# Nanobody mutations against a Demequina MarR regulator

The target was a MarR family winged helix-turn-helix transcriptional regulator from Demequina, possibly a single domain of it.

Target sequence: MDDVDRLDALARMLDRALTRAFESALADRSTTSAEFVMLSVLAAADGPLAWEAVEARLPVGYTPARATDAWNGLEAGGWAAEVDGRHVATDEGLEALEALHGEIERLHDHARDGISDEDYAVAVRVLRTMRDNVED

Starting nanobody, numbered sequentially along the chain: QVKLQESGGGLVQPGGSLRLSCASSVPISSLEGMGWYRQAPGKQRELVAGIRYNGRTKYADSVKGRFTISRDDAKNTVFLQMNSLTTEDTAVYYCNALAPIPGALLPYWGQGTQVTVSS

Predicted starting complex, target first:
């Protein structure tokens, strides 16, 4: 088995491991990935959003049901609120989001243990190039 | 945690020029791409121009040859140079960025800047 075959398998295994760690970190704080994404959308806005504006800011592939479920979870947890048809993150939600970003940063720092900045930059460049070549 | 701040909008005569700027709170080299969208009254938001991490650009057919997107990594800023403006270009222009997170690209949006082209 040559290095090309191993790289593909390692990339898949790394993606799965990072995704599970990310979702576990969110779950430890009673958050799903969809809730994290929606809370991020609300926090980045300069003011309350109509629902259509919230939906327009979500990643491609979010269904109306997934968006509604994420909203309901955030509202039930007190991290988001609706005032006169407009949607906002609460102060508690903004504080929670900051804590979630801290956990994600710690995860990324841990994943990079023992890796120089130079080696990490090379890895990123290689993976981006391979993706671009295949999609070209 | 990506915050985008647009500037450079305003009122301009047909045939005139404007340059929009979008400053990012994070290094734009860490983003998958950035771009500009616009929304005129009664219309859906549409892509105007995009620029990827590797410098590759794309443009809506309606602006090709008149608009140029560029980036300055040292300033964490993306620019849209708009030349030969017409009343059809009147809209709110929104900056957009795609930030990687595990398993996805998360879009971030600016608040928008108004561009008005009137005679």
């Amino acid at each position: 088995m040559d290095d090309v075959d191993r790289l593909d398998a390692l990339a898949r295994m790394l993606d799965r491991a990072l995704t599970r760690a990310f979702e576990s970190a969110l779950a430890d704080r009673s958050t799903t990935s969809a809730e994290f994404v929606m809370l991020s959308v609300l926090a980045a806005a300069d003011g309350p959003l109509a629902w259509e504006a919230v939906e327009a800011r979500l990643p491609v592939g979010y269904t109306p049901a997934r968006a509604t479920d994420a909203w309901n979870g955030l509202e039930a947890g007190g991290w988001a609120a609706e005032v006169d048809g407009r949607h906002v993150a609460t102060d508690e939600g903004l504080e929670a989001l900051e804590a979630l970003h801290g956990e994600i940063e710690r995860l990324h720092d841990h994943a990079r243990d023992g890796i120089s900045d130079e080696d990490y930059a090379v890895a990123v460049r290689v993976l981006r190039t391979m993706r671009d070549n295949v999609e070209d | 945690q990506v915050k985008l701040q647009e500037s450079g909008g305003g009122l301009v005569q047909p045939g005139g020029s404007l340059r929009l700027s979008c400053a990012s709170s994070v290094p734009i080299s860490s983003l998958e791409g950035m771009g500009w969208y616009r929304q005129a009254p009664g219309k859906q938001r549409e892509l105007v121009a995009g620029i990827r991490y590797n410098g590759r650009t794309k443009y809506a057919d309606s602006v090709k040859g008149r608009f140029t997107i560029s980036r300055d990594d040292a300033k964490n800023t993306v620019f849209l140079q708009m030349n030969s403006l017409t009343t059809e270009d009147t809209a709110v222009y929104y900056c957009n960025a795609l930030a990687p997170i595990p398993g996805a690209l998360l879009p971030y949006w600016g608040q928008g800047t108004q561009v008005t082209v009137s005679s």

All structures and effects on binding were computed, and none was measured.

## 1. p.Pro102Tyr

The CDR3 mutation p.Pro102Tyr left predicted binding about the same as that of the parent, the starting nanobody. Proline lay against the target's Phe22, and tyrosine did likewise. The larger aromatic ring was accommodated but found no additional partner, and the parent was retained.

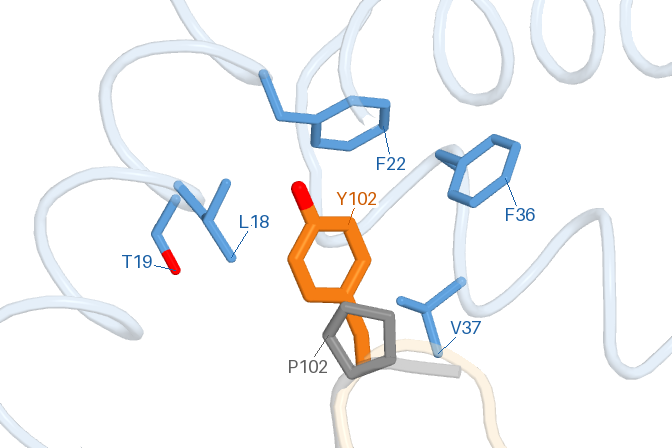
Close-up of p.Pro102Tyr near target Leu18, Phe22 and Phe36, with the old binder overlaid on the new pose (old side chain gray, new orange, target blue). These views use one predicted model apiece and draw its polar contacts as dashes; the text goes by what most predictions agree on, which may be fewer bonds.

## 2. p.Leu31Met/p.Leu105Phe

Pairing p.Leu31Met in CDR1 with p.Leu105Phe in CDR3 made no appreciable difference to predicted binding. Methionine only grazed the target's Arg128, as leucine had. Leu105 had brushed target Pro59, whereas phenylalanine held no lasting contact, and the nanobody's Gln111 lost its hydrogen bond to target Asp46. Both mutated positions appeared peripheral, and neither change was kept.

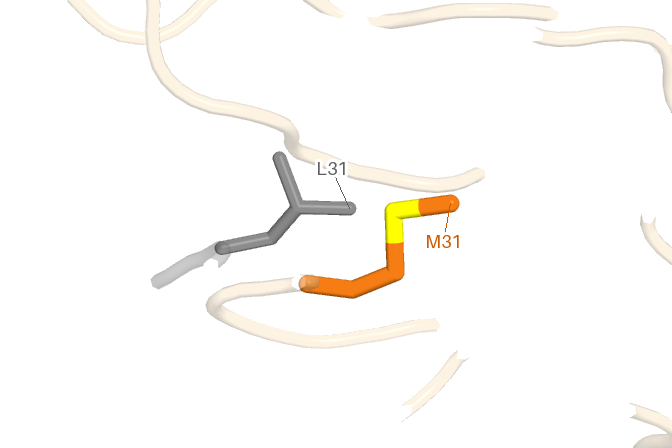
Close-up of p.Leu31Met, with no target residue near enough to be drawn.

## 3. p.Leu105Phe

With p.Leu105Phe alone, the design was about as likely to bind as the parent, by the model. A glancing contact with target Pro59 gave way to an equally faint one with Arg131, so the ring seemed to find no surface to settle into. The hydrogen bond from nanobody Gln111 to target Asp46 again disappeared without evident cost. The parent stayed unchanged.

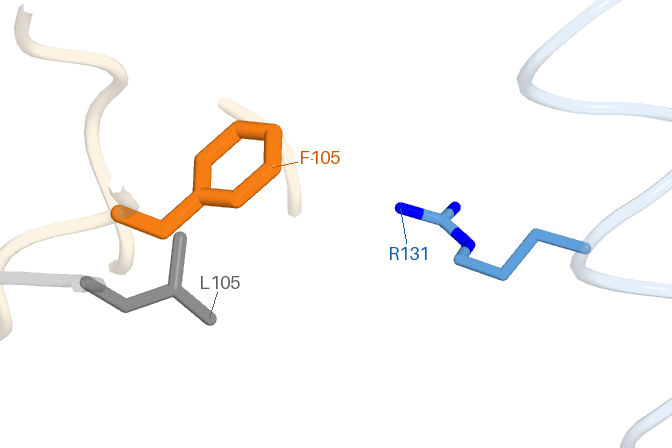
Close-up of p.Leu105Phe with target Arg131.

## 4. p.Leu31Phe/p.Glu32Asp

The CDR1 design p.Leu31Phe/p.Glu32Asp was predicted to bind more tightly and became the parent. Phe31 gave up leucine's marginal contact with target Arg128, while Asp32 kept the salt bridge to target Arg131 on a shorter side chain.

Elsewhere, the nanobody's framework Lys3 came to rest against target Ala44 and hydrogen-bonded to the backbone of Ala45. Nanobody Arg52 switched its salt bridge from target Asp132 to Glu135, and Gln111 lost its hydrogen bond to target Asp46. A small adjustment in how the nanobody sat may explain the gain, which could not be assigned to either mutation alone.

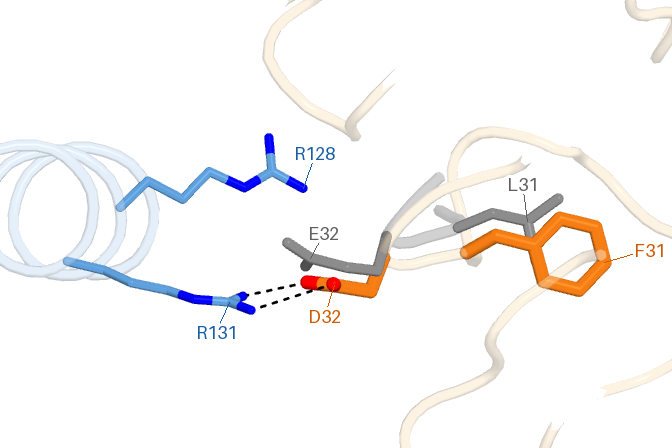
Close-up of p.Leu31Phe/p.Glu32Asp with target Arg128 and Arg131.

## 5. p.Pro107Val/p.Tyr108Trp

Weaker binding was predicted for p.Pro107Val/p.Tyr108Trp, in CDR3. Valine still met target Pro59, and tryptophan covered target Ala44 as tyrosine had. New contacts even appeared: nanobody Lys3 hydrogen-bonded to the Ala44 backbone, Ile101 reached target Phe22, and Leu105 leaned on Pro59. The contacts therefore did not explain the decline. Lost proline rigidity or the bulkier indole might have contributed, and the pair was dropped.

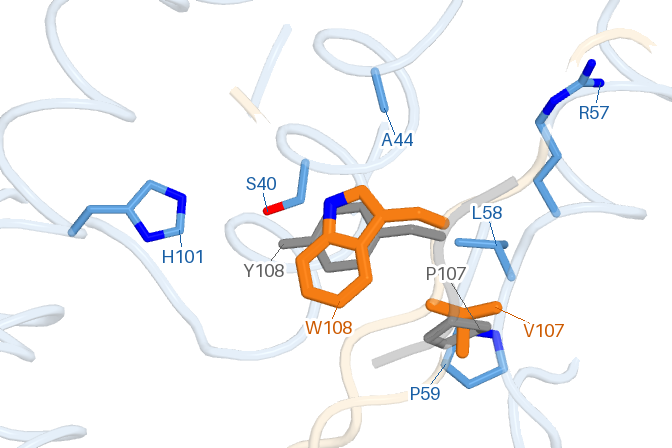
Close-up of p.Pro107Val/p.Tyr108Trp with target Ser40, Ala44, Arg57 and Pro59.

## 6. p.Ile101Phe

The model rated p.Ile101Phe, also in CDR3, less likely to bind than the parent. Isoleucine had nestled against target Phe36, and phenylalanine touched both Phe36 and Phe22. Wider contact thus brought no benefit. A rigid ring may have fitted this aromatic patch less comfortably than a branched aliphatic side chain, and Ile101 was retained.

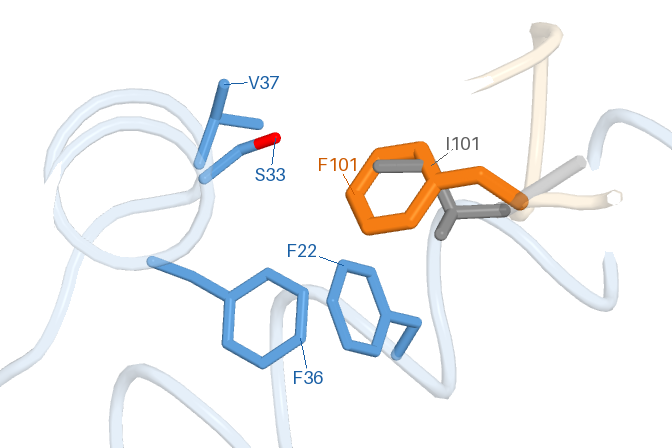
Close-up of p.Ile101Phe with target Phe22, Ser33, Phe36 and Val37.

## 7. p.Arg52Tyr

In CDR2, p.Arg52Tyr gave a design predicted to bind more tightly, and it replaced the parent. Arginine had formed a salt bridge with target Glu135 but also held its positive charge close to target Arg131. Neutral tyrosine made no persistent target contact, which suggested that relieving the repulsion outweighed losing the bridge. In addition, nanobody Pro102 gained contact with target Ile104, and the backbone of framework Trp109 hydrogen-bonded to target Arg57.

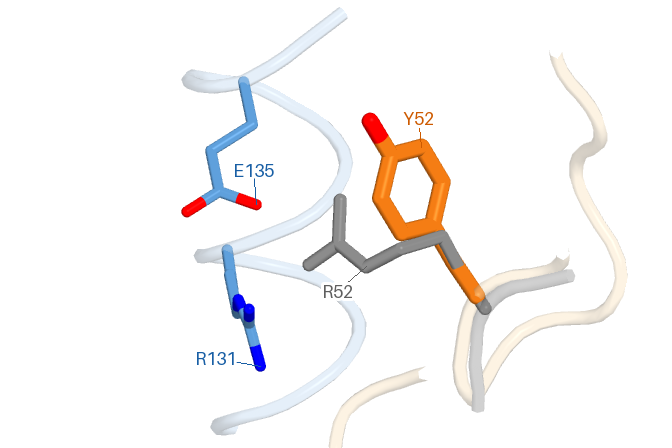
Close-up of p.Arg52Tyr with target Arg131 and Glu135.

## 8. p.Gly103Ser/p.Pro107Gly

The CDR3 design p.Gly103Ser/p.Pro107Gly was far less likely to bind, by the model, and was discarded. In the parent, the Gly103 backbone hydrogen-bonded to target Thr19, and Pro107 sat against target Pro59. The mutant could not be placed reliably, so its contacts were unknown. Glycine permits backbone angles that serine disfavors, while proline stiffens a loop. Either mutation, or both, could have disturbed the shape of CDR3.

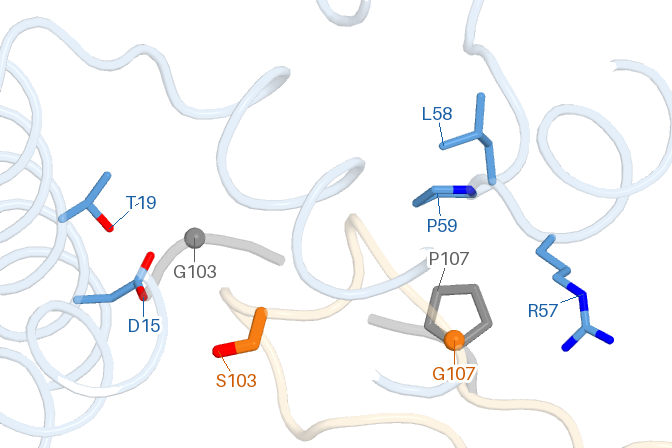
Close-up of p.Gly103Ser/p.Pro107Gly, overlaid on the earlier design's pose, with target Asp15, Thr19, Arg57 and Pro59.

## 9. p.Ala104Met

Predicted binding tightened with p.Ala104Met, and this CDR3 mutation was carried forward. Alanine had made no stable contact, whereas methionine reached the target's Val37. Its long, flexible, nonpolar side chain probably covered hydrophobic surface that a methyl group could not. Nanobody Pro102 also gained contact with target Leu18, although the hydrogen bond from the Trp109 backbone to target Arg57 was lost.

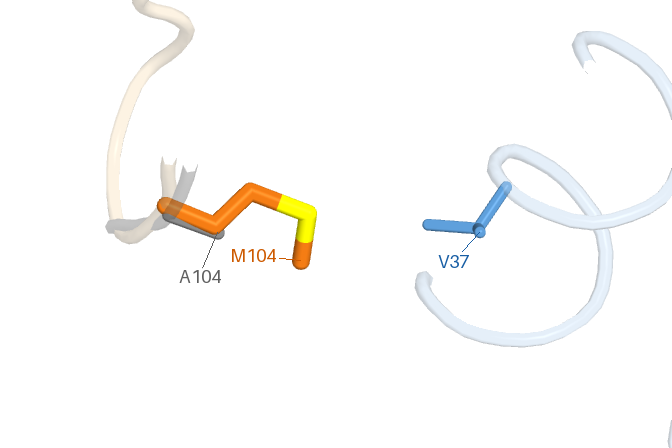
Close-up of p.Ala104Met with target Val37.

## 10. p.Asp32Gly

The CDR1 mutation p.Asp32Gly was predicted to bind much more weakly. Aspartate's salt bridge to target Arg131 vanished, glycine made no consistent contact, and the nanobody shifted on the target. Hydrogen bonds from nanobody Tyr53 to target Asp132 and from the Gly110 backbone to target Arg57 also broke. Because glycine removes the whole side chain and frees the backbone, the cost may have reflected a loosened loop rather than charge alone. The parent kept Asp32.

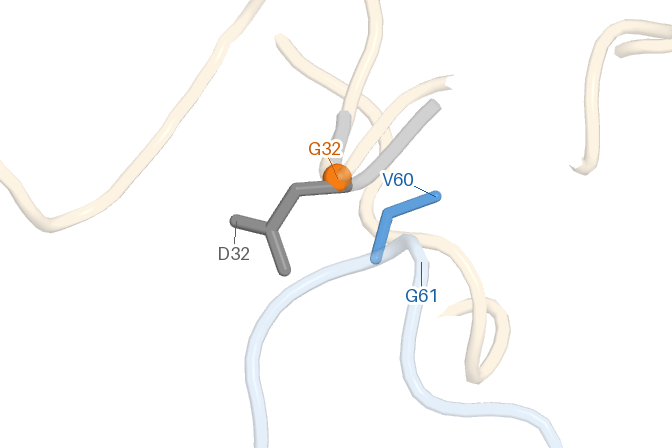
Close-up of p.Asp32Gly with target Val60 and Gly61, the old binder overlaid on the new pose.

## 11. p.Ile101Val

Shortening a CDR3 side chain with p.Ile101Val left predicted affinity essentially unchanged. In this parent, isoleucine touched target Phe36 and Ile104. Valine kept only the Ile104 contact, but nanobody Leu106 now met Phe36, perhaps compensating. A smaller branched residue was thus tolerated without advantage, and the parent stood.

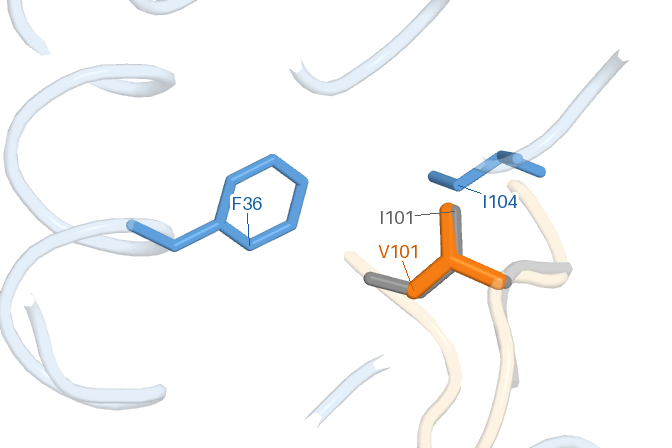
Close-up of p.Ile101Val with target Phe36 and Ile104.

## 12. p.Asn54Arg/p.Pro102Gln

Combining p.Asn54Arg in CDR2 with p.Pro102Gln in CDR3 made binding much less likely, by the model. Asn54 had hydrogen-bonded to target Asp132, and Pro102 had been tucked among target Leu18, Phe22 and Ile104. No trustworthy arrangement of the mutant complex emerged. Arginine may have brought positive charge too near the target's Arg128 and Arg131, and glutamine's polar amide may have suited the hydrophobic patch poorly. These effects could not be separated, and both mutations were set aside.

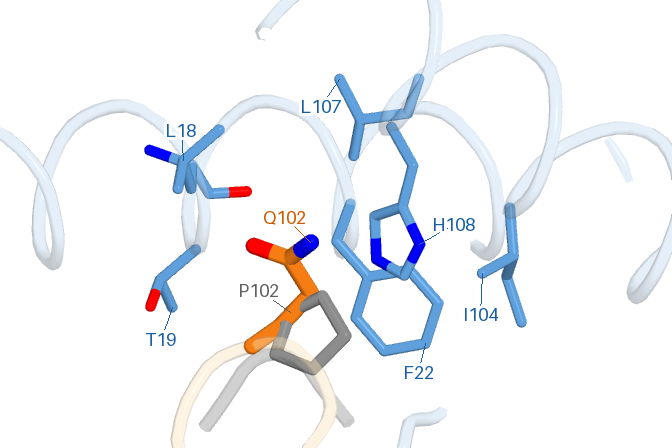
Close-up of p.Pro102Gln with target Leu18, Thr19, Phe22 and Ile104.

## 13. p.Tyr53Leu

The design carrying p.Tyr53Leu in CDR2 was predicted to bind more weakly and was not kept. Tyrosine had lain along target Arg128 and Arg131 and hydrogen-bonded to Asp132, while leucine maintained none of these contacts. An aromatic ring can stack against arginine and a hydroxyl can pair with a carboxylate, so leucine probably lacked the chemistry for this charged helix. A new hydrogen bond from nanobody Lys3 to the target's Ala44 backbone did not make up the difference.

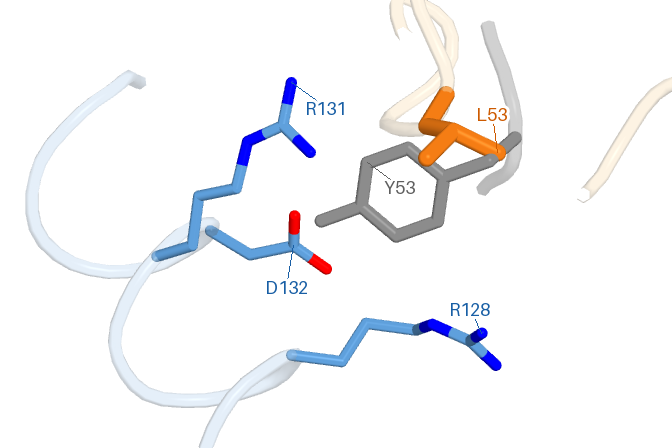
Close-up of p.Tyr53Leu with target Arg128, Arg131 and Asp132.

## 14. p.Ile101Pro

Far weaker binding was predicted for p.Ile101Pro in CDR3. Proline lost isoleucine's hold on target Phe36 and Ile104, and the nanobody moved. In the new position, its Asp32 formed a salt bridge with target Arg128, and Tyr52 lay against target Arg131 and hydrogen-bonded to Glu135. However, nanobody Lys3 lost its bonds to the target backbone at Ala43 and Ala45, and Tyr53 left Arg131. Since valine had been tolerated, proline's backbone constraint seemed a likelier cause than its small size. The parent was retained.

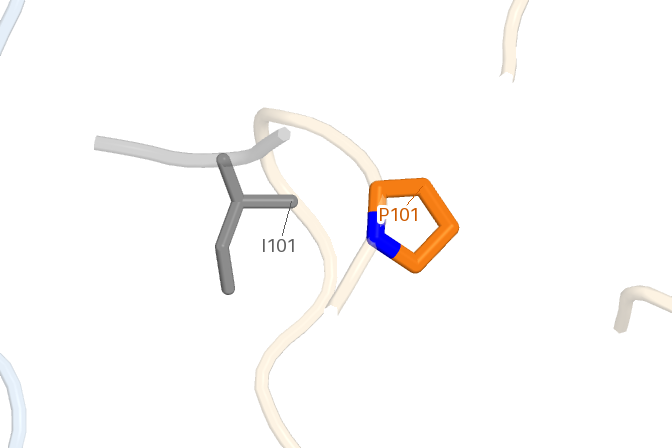
Close-up of p.Ile101Pro, the old binder overlaid on the new pose, with no target residue near enough to be drawn.

## 15. p.Asp32Tyr

With p.Asp32Tyr in CDR1, the design was about as likely to bind as the parent, by the model. The salt bridge to target Arg131 disappeared, and tyrosine made no enduring contact. Nanobody Tyr53 and Asn54 gained hydrogen bonds to target Glu135, and Met104 reached target Phe36. Meanwhile, Lys3 lost its contacts with target Ala44 and Ala45, and Tyr53 parted from Arg128. These changes may have balanced out. The bridge was evidently dispensable, suggesting that glycine's penalty had involved more than charge. The parent stayed in place.

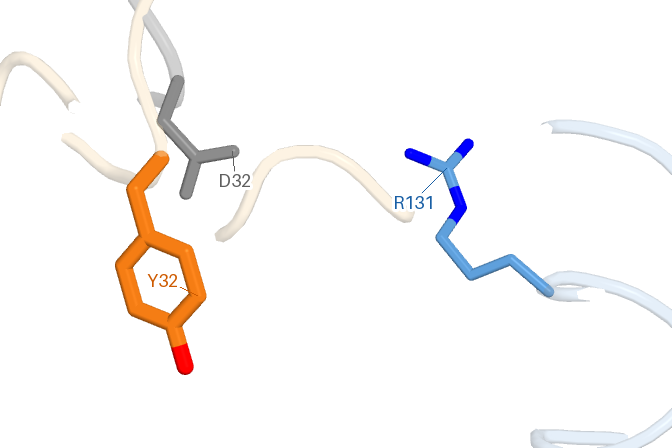
Close-up of p.Asp32Tyr with target Arg131.

## The best design and what the target favored

The best design was number 9, carrying p.Leu31Phe/p.Glu32Asp/p.Arg52Tyr/p.Ala104Met. It was predicted to bind far more tightly than the starting nanobody, and its interface was modelled with confidence.

Final sequence: QVKLQESGGGLVQPGGSLRLSCASSVPISSFDGMGWYRQAPGKQRELVAGIYYNGRTKYADSVKGRFTISRDDAKNTVFLQMNSLTTEDTAVYYCNALAPIPGMLLPYWGQGTQVTVSS

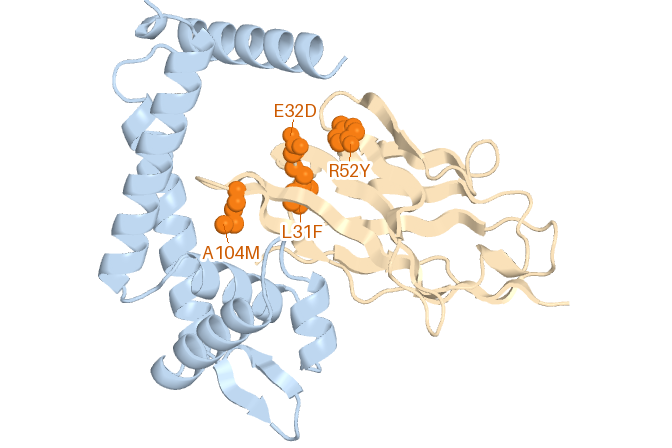
The whole final complex, with the target pale blue, the binder pale orange and side chains differing from the start as orange spheres.

The predictions favored a CDR3 that presented well-fitting nonpolar side chains to the target's helices. That meant isoleucine or valine at 101 near target Ile104, proline at 102 against target Leu18, Phe22 and Ile104, and methionine at 104 beside target Val37. Tyrosine was also tolerated at 102 in the starting design. Nanobody Gly103 bonded to target Thr19, Leu106 met Val37 and Ser40, Pro107 met Pro59, and Tyr108 met Ala44. Framework Lys3 and residues 109 to 111 extended the interface to target Ala43 through Asp46 and Arg57.

At the target's charged helix, the model favored nanobody Tyr53 across Arg128, Arg131 and Asp132, with Asn54 also bonding to Asp132, and neutral tyrosine over arginine at 52. Position 32 accepted either an acid or tyrosine.

The predictions argued against glycine at nanobody position 32, leucine at 53, phenylalanine or proline at 101, and positive charge close to target Arg131. The paired mutations at 54/102, 103/107 and 107/108 were also disfavored, although the share of each mutation remained unresolved.